# An antibody Fv against a putative AraC family regulator

The starting design is an antibody Fv that sits on a mostly helical surface of a putative AraC family transcriptional regulator from Mycobacteriales, possibly a single domain of it.

Target: MGISSFHKQFRAVTAMSPIQYQKRIRLQEARLQLFKRPHDIAAVSHSVGYSSASQFSREYRREFGVAPSADALRMRQEGQATA

Starting design: VH: QVQLQQSDAELVKPGASVKISCKASGYLVYLPGLHWVKQKPEQGLEWIGYIKLKNGKKKYNEKFKGKATLTADKSSSTAYMQLNSLTSEDSAVYFCKMLFYDYWGQGTTLTVSS VL: DIVMTQSQKFMSTSLGNRVSVTCKASQNIGTNLAWFQQKPGQSPKTLIYSASVRASGVPDRFTGSGSGTDFTLTINNVQSEDLAEYFCQQFRRAPLTFGGGTKLEIK

In silico complex, binder last:
Amino acid sequence: MGISSFHKQFRAVTAMSPIQYQKRIRLQEARLQLFKRPHDIAAVSHSVGYSSASQFSREYRREFGVAPSADALRMRQEGQATA
Amino acid sequence: QVQLQQSDAELVKPGASVKISCKASGYLVYLPGLHWVKQKPEQGLEWIGYIKLKNGKKKYNEKFKGKATLTADKSSSTAYMQLNSLTSEDSAVYFCKMLFYDYWGQGTTLTVSS
Amino acid sequence: DIVMTQSQKFMSTSLGNRVSVTCKASQNIGTNLAWFQQKPGQSPKTLIYSASVRASGVPDRFTGSGSGTDFTLTINNVQSEDLAEYFCQQFRRAPLTFGGGTKLEIK
Repeated sequence: MGISSFHKQFRAVTAMSPIQYQKRIRLQEARLQLFKRPHDIAAVSHSVGYSSASQFSREYRREFGVAPSADALRMRQEGQATA
Repeated sequence: QVQLQQSDAELVKPGASVKISCKASGYLVYLPGLHWVKQKPEQGLEWIGYIKLKNGKKKYNEKFKGKATLTADKSSSTAYMQLNSLTSEDSAVYFCKMLFYDYWGQGTTLTVSS
Repeated sequence: DIVMTQSQKFMSTSLGNRVSVTCKASQNIGTNLAWFQQKPGQSPKTLIYSASVRASGVPDRFTGSGSGTDFTLTINNVQSEDLAEYFCQQFRRAPLTFGGGTKLEIK
């Protein structure tokens, strides 16, 4: 199977390129890490491979519809409510 | 996409017990707490309590201690609420919901006929 | 318990108008407040959380403001589909109490 054929088959199944799929997985992991440590957004972004906090924030917002800081605030507030 | 599916409406007699289920389906990155809410016609919403599916940790609104018992089955991603010693005051629609995501169950109508 | 008060039980407005629904907490709750919309015969839907953050998929004509004890949900350019009841809920401390609701009617 050639590279072009692989990409066509991958898109048929997932509706995205392999690189886009990897970004989605990375961002899902970042959100889980943020749930575990919602006070340390910078550490979370770095742990999943972002060197730029602004790039992380833009991609996170694109994927989840909310900035990481707003999401972290919600996670802290709801965690306290159920402590 | 996550969905919360609740059990069907119940019609029961006073003094009986009922067990309402709330099944979470879809992909969950982690197992959040499920909250239970009571809504009577023309009245507001009341928070009953929560239960965490991961470990069964729970907390009740004091008003509902003794009336409601929350349990969970982690393997099926299902939370349960049992309501005991039913009276007409327990007739309501009961919702389950997640706080970390904007997901509400469809509601379960309980009618306690005198 | 923290008492949440929505002093306006009913409100009436016209299409395109701006309307504000208020909610007052009996104690300082910071920004630990959410707003919900419930249309007749439906489950509630989250509009705003953390006092001012719009939930995913909520039109930008819905805005939340306030902190501490006084909170406002503002609906700009009211649409016919905004016919609903609006509730606030605090999540600062259990029990996680709701306001009594405000029913919005569209003339």

All structures and outcomes here are model predictions, and experiments might show otherwise. Binder residues are marked HC (heavy chain) or LC (light chain), unmarked residues are the target's, and numbering is sequential along each chain.

The heavy chain covers hydrophobic Leu32, Phe35 and Met75 and reaches Arg74, Glu78 and Thr82. The light chain follows the helix from Ala70 to Ala81, gathering around Gln77. Each mutant is built on and compared with the incumbent, the best design so far, and its swaps carry forward only if it ranks better.

## HC Tyr50His/LC Phe91Ala

HC Tyr50 hydrogen-bonds to the Thr82 backbone, and LC Phe91 rests on Gln77. With histidine and alanine in their places, the mutant ranks about the same. Histidine keeps the bond, while alanine only grazes the target, a loss perhaps offset by a new bond from LC Asn32 to Gln77.

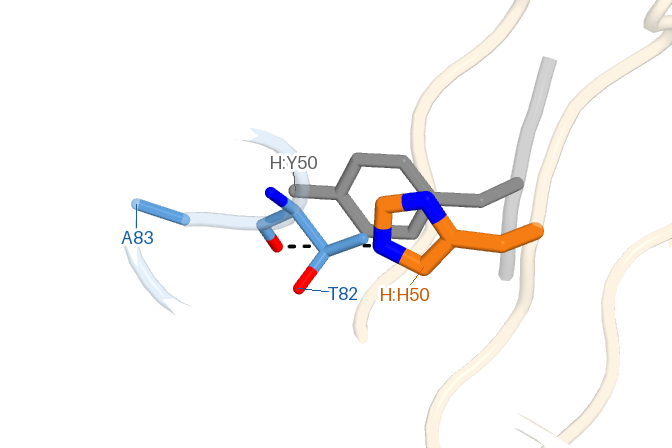
HC Tyr50His, with the old side chain gray, the new one orange, and target Thr82 and Ala83 blue. Dashes in these pictures mark polar contacts in a single prediction; the description keeps to bonds found in a majority of the models.

## HC Phe100Val

In CDR-H3, HC Phe100 lies against Phe35 and Met75, its backbone bonded to Glu78. Valine leaves the ranking essentially unchanged. It leans on Arg74 and Glu78 and bonds to Arg74 through its backbone, suggesting the ring is replaceable.

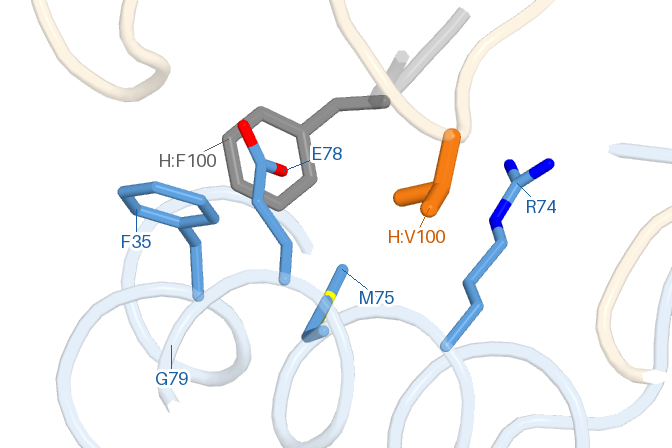
HC Phe100Val among Phe35, Arg74, Met75 and Glu78.

## HC Val29Ile

HC Val29, in CDR-H1, makes no lasting target contact. Isoleucine comes out about level. The longer side chain reaches Leu32, apparently to little effect.

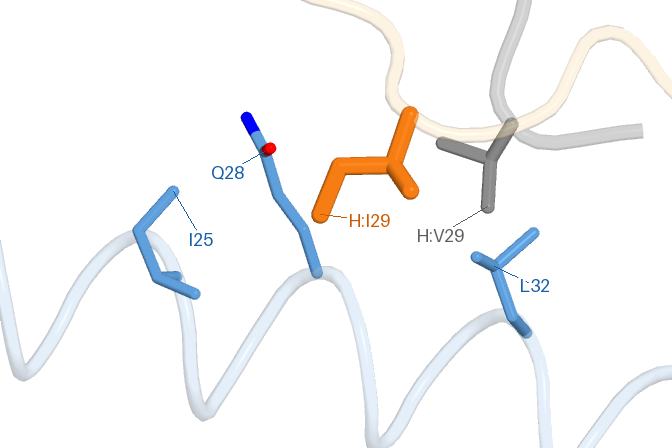
HC Val29Ile near Ile25, Gln28 and Leu32.

## LC Ser50Ile

LC Ser50, in CDR-L2, touches Leu73 and hydrogen-bonds to Gln77. The isoleucine mutant ranks worse. It contacts Ala70, Leu73 and Arg74, but that packing probably cannot repay the lost bond.

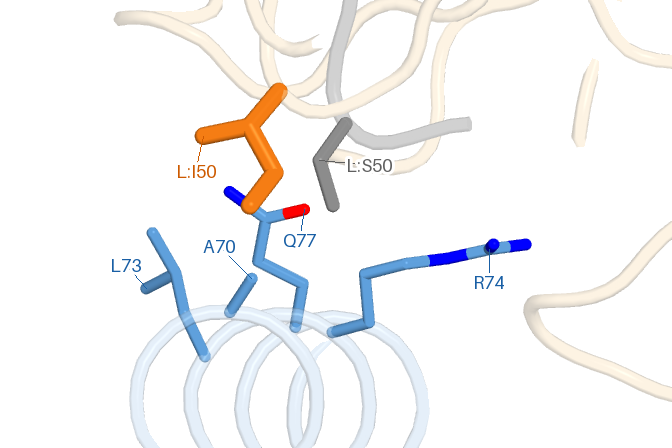
LC Ser50Ile beside Ala70, Leu73, Arg74 and Gln77.

## HC Val29Thr

Threonine puts a hydroxyl where HC Val29 has no steady partner. The prediction hardly moves. Threonine finds no partner either, so this position seems peripheral.

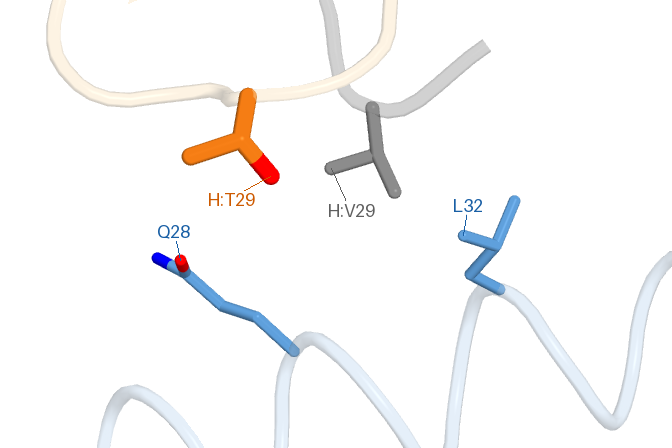
HC Val29Thr near Gln28 and Leu32.

## LC Tyr49Lys

Framework residue LC Tyr49 lies against Arg74. Swapped to lysine, the mutant comes out far behind in the prediction. The complex is too uncertain to read contacts from, though repulsion between lysine and Arg74 is a plausible cause.

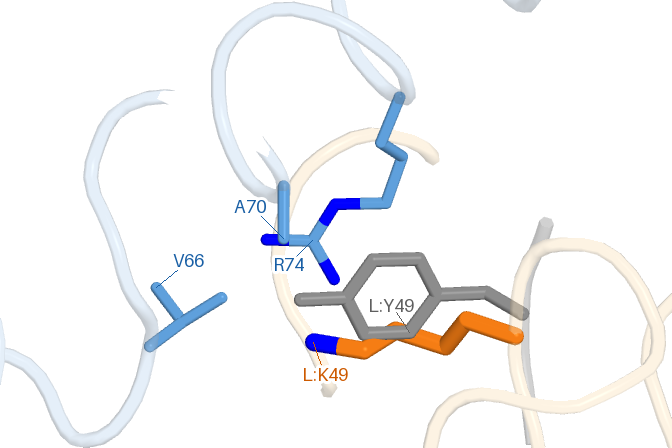
LC Tyr49Lys with Val66, Ala70 and Arg74.

## LC Tyr49Leu

Leucine replaces the same ring on Arg74 with a branched, uncharged side chain. This mutant is inferior by the score. Leucine still touches Arg74, but a flat ring probably suits arginine's planar end better.

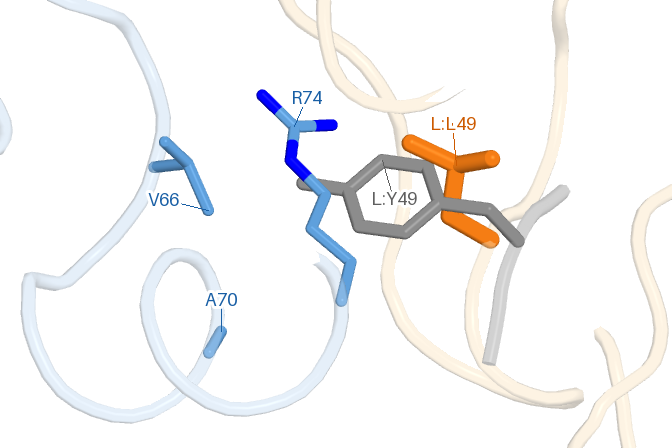
LC Tyr49Leu with Val66, Ala70 and Arg74.

## LC Thr31Ser

LC Thr31, in CDR-L1, hydrogen-bonds to Gln77 through both backbone and side chain. Serine ranks about equally. Only the side-chain bond remains, which appears sufficient.

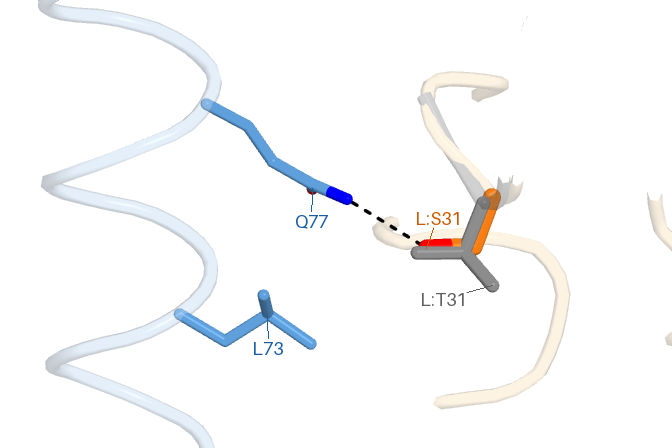
LC Thr31Ser beside Leu73 and Gln77.

## HC Pro32Ile/LC Tyr49Phe

Isoleucine replaces HC Pro32, which has no stable contact, and phenylalanine replaces LC Tyr49 on Arg74. The mutant ranks better and becomes the incumbent.

HC Ile32 meets Phe35, while nearby HC Leu28 and HC Leu31 gain contact with Leu32. LC Phe49 keeps Arg74 and adds Val66 and Ala70. Broader hydrophobic contact on both chains is the likely reason, though this mutant alone cannot divide the credit.

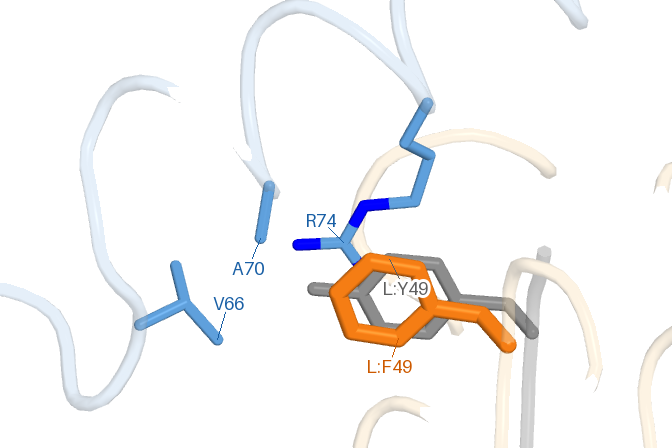
LC Tyr49Phe with Val66, Ala70 and Arg74.

## HC Tyr50Leu/HC Asp102Leu

In the incumbent, HC Tyr50 bonds to the Thr82 backbone and HC Asp102 forms a salt bridge with Arg74. Making both leucine ranks worse. Each leucine touches the old partner without the polar interaction, and either loss could be responsible.

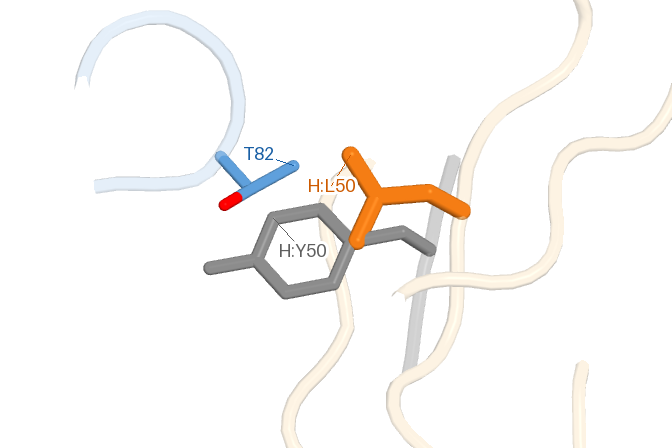
HC Tyr50Leu beside Thr82.

## HC Leu99His/LC Phe49Trp

Histidine replaces HC Leu99 against Glu78, and tryptophan replaces LC Phe49 against Val66, Ala70 and Arg74. The pair comes out behind in the prediction. Both retain those contacts and histidine adds Thr82, but CDR-L1 loses hydrogen bonds to Gln77 and Gln80, and HC Lys97 ends up near the like-charged Arg74. These indirect changes may explain the drop, with neither swap singled out.

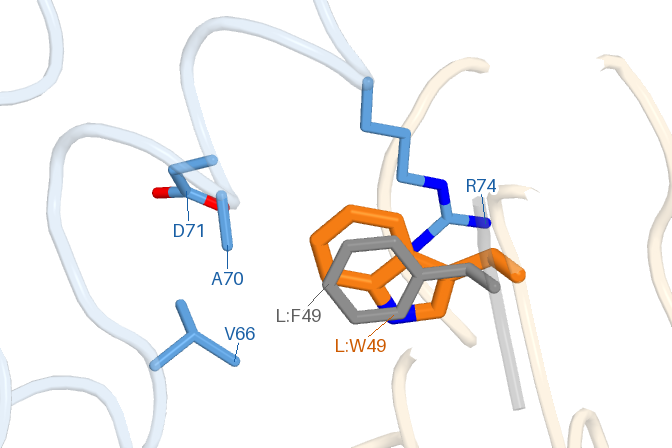
LC Phe49Trp with Val66, Ala70, Asp71 and Arg74.

## HC Phe100Ser

HC Phe100 now contacts Phe35, Arg74, Met75 and Glu78. The serine mutant is superior by the score and takes over as incumbent.

Serine hydrogen-bonds to Glu78 through both hydroxyl and backbone. Elsewhere, HC Tyr27 gains a bond to Arg31 and HC Tyr101 meets Arg74, although the HC Asp102 salt bridge is lost. Since valine was neutral in the starting design, the gain may owe more to a polar partner for Glu78 than to smaller size alone.

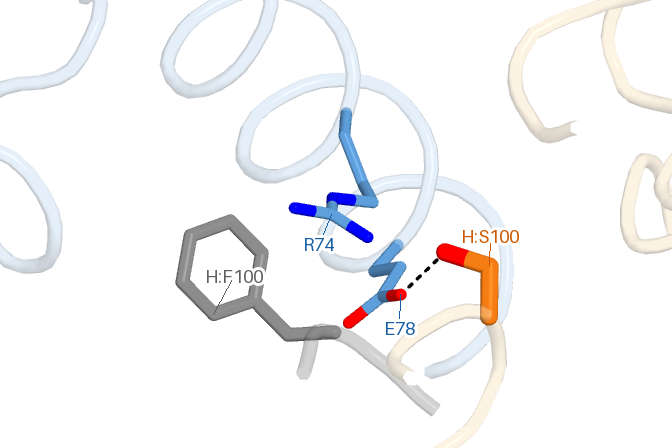
HC Phe100Ser beside Arg74 and Glu78, with the old binder overlaid on the new pose.

## HC Tyr101Phe

HC Tyr101 rests on Arg74 and Glu78, and the swap removes only its hydroxyl. The mutant comes out ahead in the prediction and is the new incumbent.

The ring now sits against Arg31, Phe35 and Met75, the last two formerly covered by HC Phe100. HC His35 gains a bond to Glu78, and the HC Asp102 salt bridge returns. Without its hydroxyl, the ring probably settles more easily on this largely hydrophobic patch, leaving Arg74 and Glu78 to polar partners.

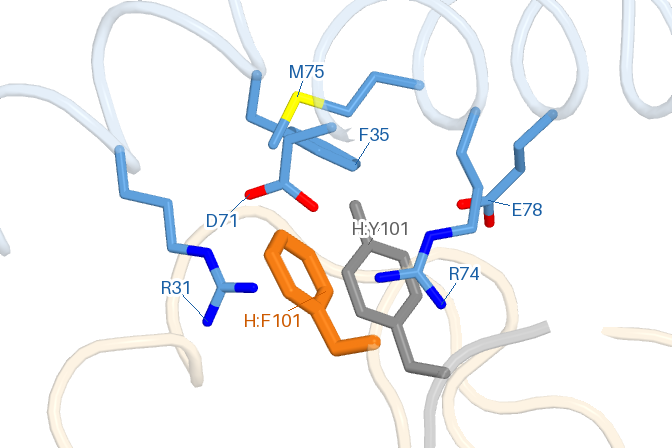
HC Tyr101Phe among Arg31, Phe35, Arg74, Met75 and Glu78.

## HC Leu31Tyr/LC Phe91Tyr

HC Leu31 touches Leu32, Phe35 and Lys36, while LC Phe91 lies on Gln77. Tyrosine at both positions makes no clear difference to the ranking. Both keep their partners, and LC Tyr91 adds a bond to Gln77, possibly offset by HC Tyr27 leaving Leu32.

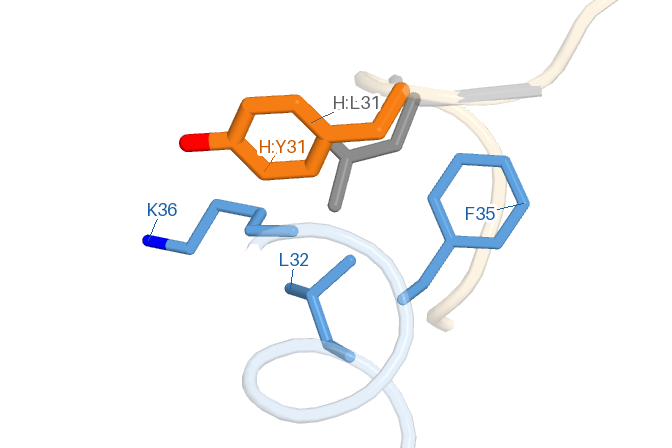
HC Leu31Tyr beside Leu32, Phe35 and Lys36.

## LC Phe49Tyr

This swap restores the hydroxyl to the ring that spans Val66, Ala70 and Arg74. The mutant ranks worse. Tyrosine holds only Arg74, and LC Ser56 loses contact with Gly65. This isolates a benefit of phenylalanine, probably because a hydroxyl fits poorly beside nonpolar Val66 and Ala70.

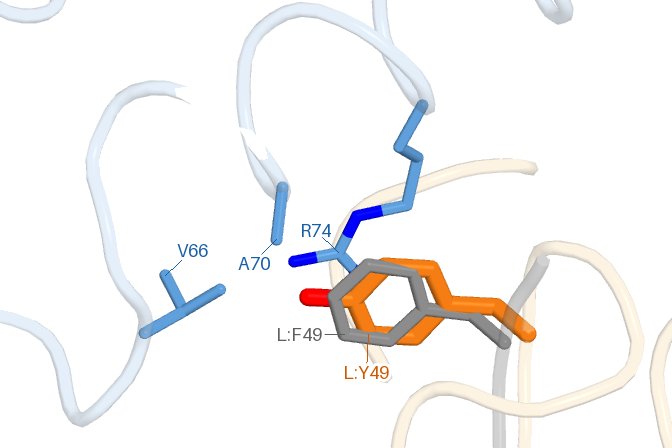
LC Phe49Tyr with Val66, Ala70 and Arg74.

## LC Phe49Leu/LC Ser50Asn

Leucine replaces LC Phe49 on that same patch, and asparagine replaces LC Ser50, which bonds to Gln77. By the score, the mutant is far inferior. Leucine reaches only Arg74, asparagine bonds to the Ala70 backbone instead, and LC Thr31 also lets go of Gln77. Lost packing and lost bonds probably compound each other.

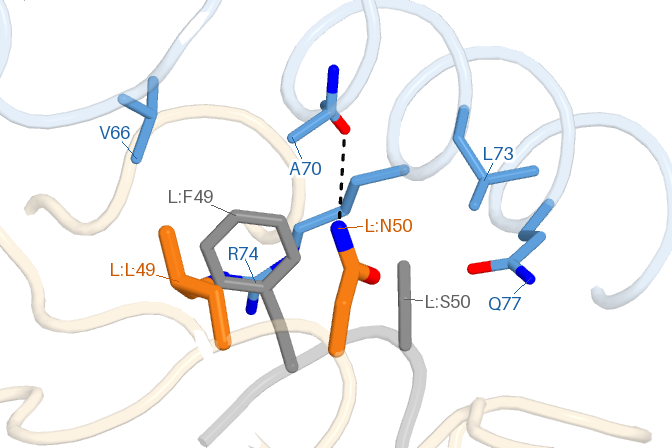
LC Phe49Leu/LC Ser50Asn with Val66, Ala70, Leu73, Arg74 and Gln77.

## HC Asp102Tyr

HC Asp102 pairs its negative charge with Arg74. The tyrosine mutant ranks far worse. Its ring touches Arg74 but cannot form a salt bridge, and HC Tyr27 loses its hold on Arg31. The missing charge is a likely cause, consistent with the earlier mutant carrying leucine here, and bulk may add to it.

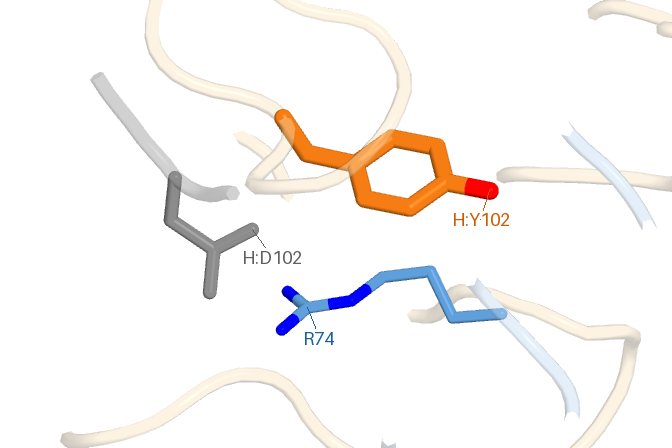
HC Asp102Tyr beside Arg74.

## HC Lys59Arg/LC Phe91Trp

Arginine replaces HC Lys59, which bonds to the Ala83 backbone, and tryptophan replaces LC Phe91 on Gln77. The mutant roughly ties with the incumbent. Arginine keeps the bond and tryptophan shifts to Arg74, apparently an even trade.

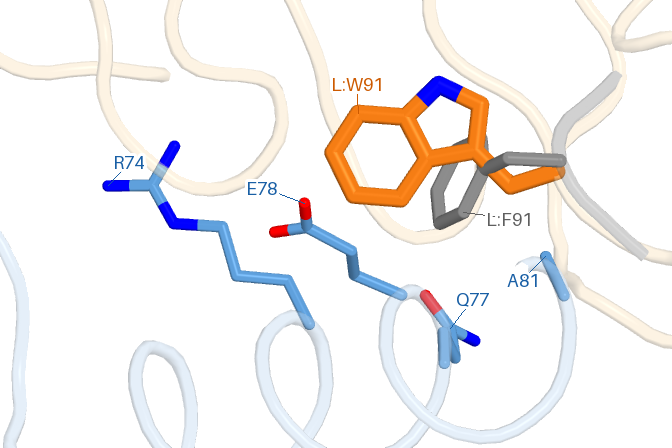
LC Phe91Trp among Arg74, Gln77, Glu78 and Ala81.

## The resulting design and what the target wants

The best design is the incumbent carrying HC Pro32Ile/HC Phe100Ser/HC Tyr101Phe/LC Tyr49Phe. It ranks far better than the start, and its interface is predicted with confidence.

Final design: VH: QVQLQQSDAELVKPGASVKISCKASGYLVYLIGLHWVKQKPEQGLEWIGYIKLKNGKKKYNEKFKGKATLTADKSSSTAYMQLNSLTSEDSAVYFCKMLSFDYWGQGTTLTVSS VL: DIVMTQSQKFMSTSLGNRVSVTCKASQNIGTNLAWFQQKPGQSPKTLIFSASVRASGVPDRFTGSGSGTDFTLTINNVQSEDLAEYFCQQFRRAPLTFGGGTKLEIK

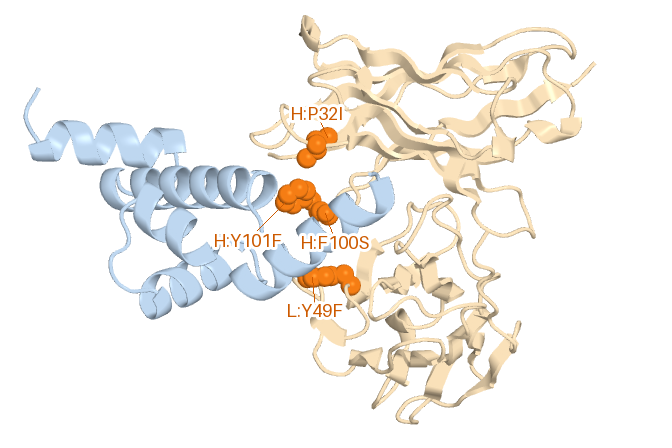
The whole final complex, with the target pale blue, the binder pale orange and side chains that differ from the start as orange spheres.

The predictions favor a phenylalanine on each of two hydrophobic patches: HC Phe101 on Phe35 and Met75, and LC Phe49 on Val66 and Ala70 beside Arg74. HC Tyr27 and HC Leu31 extend the coverage over Leu32. Around these, the predictions favor small polar partners: HC Asp102 for Arg74, HC Ser100 for Glu78, and LC Ser50, supported by LC Thr31 and LC Asn32, for Gln77.

HC position 29 and LC position 91 tolerate the swaps tried, and extra bulk there brings no predicted gain. The predictions argue against lysine or leucine at LC position 49, a hydroxyl on either key phenylalanine, and trading the polar contacts of HC Asp102 or LC Ser50 for hydrophobic packing.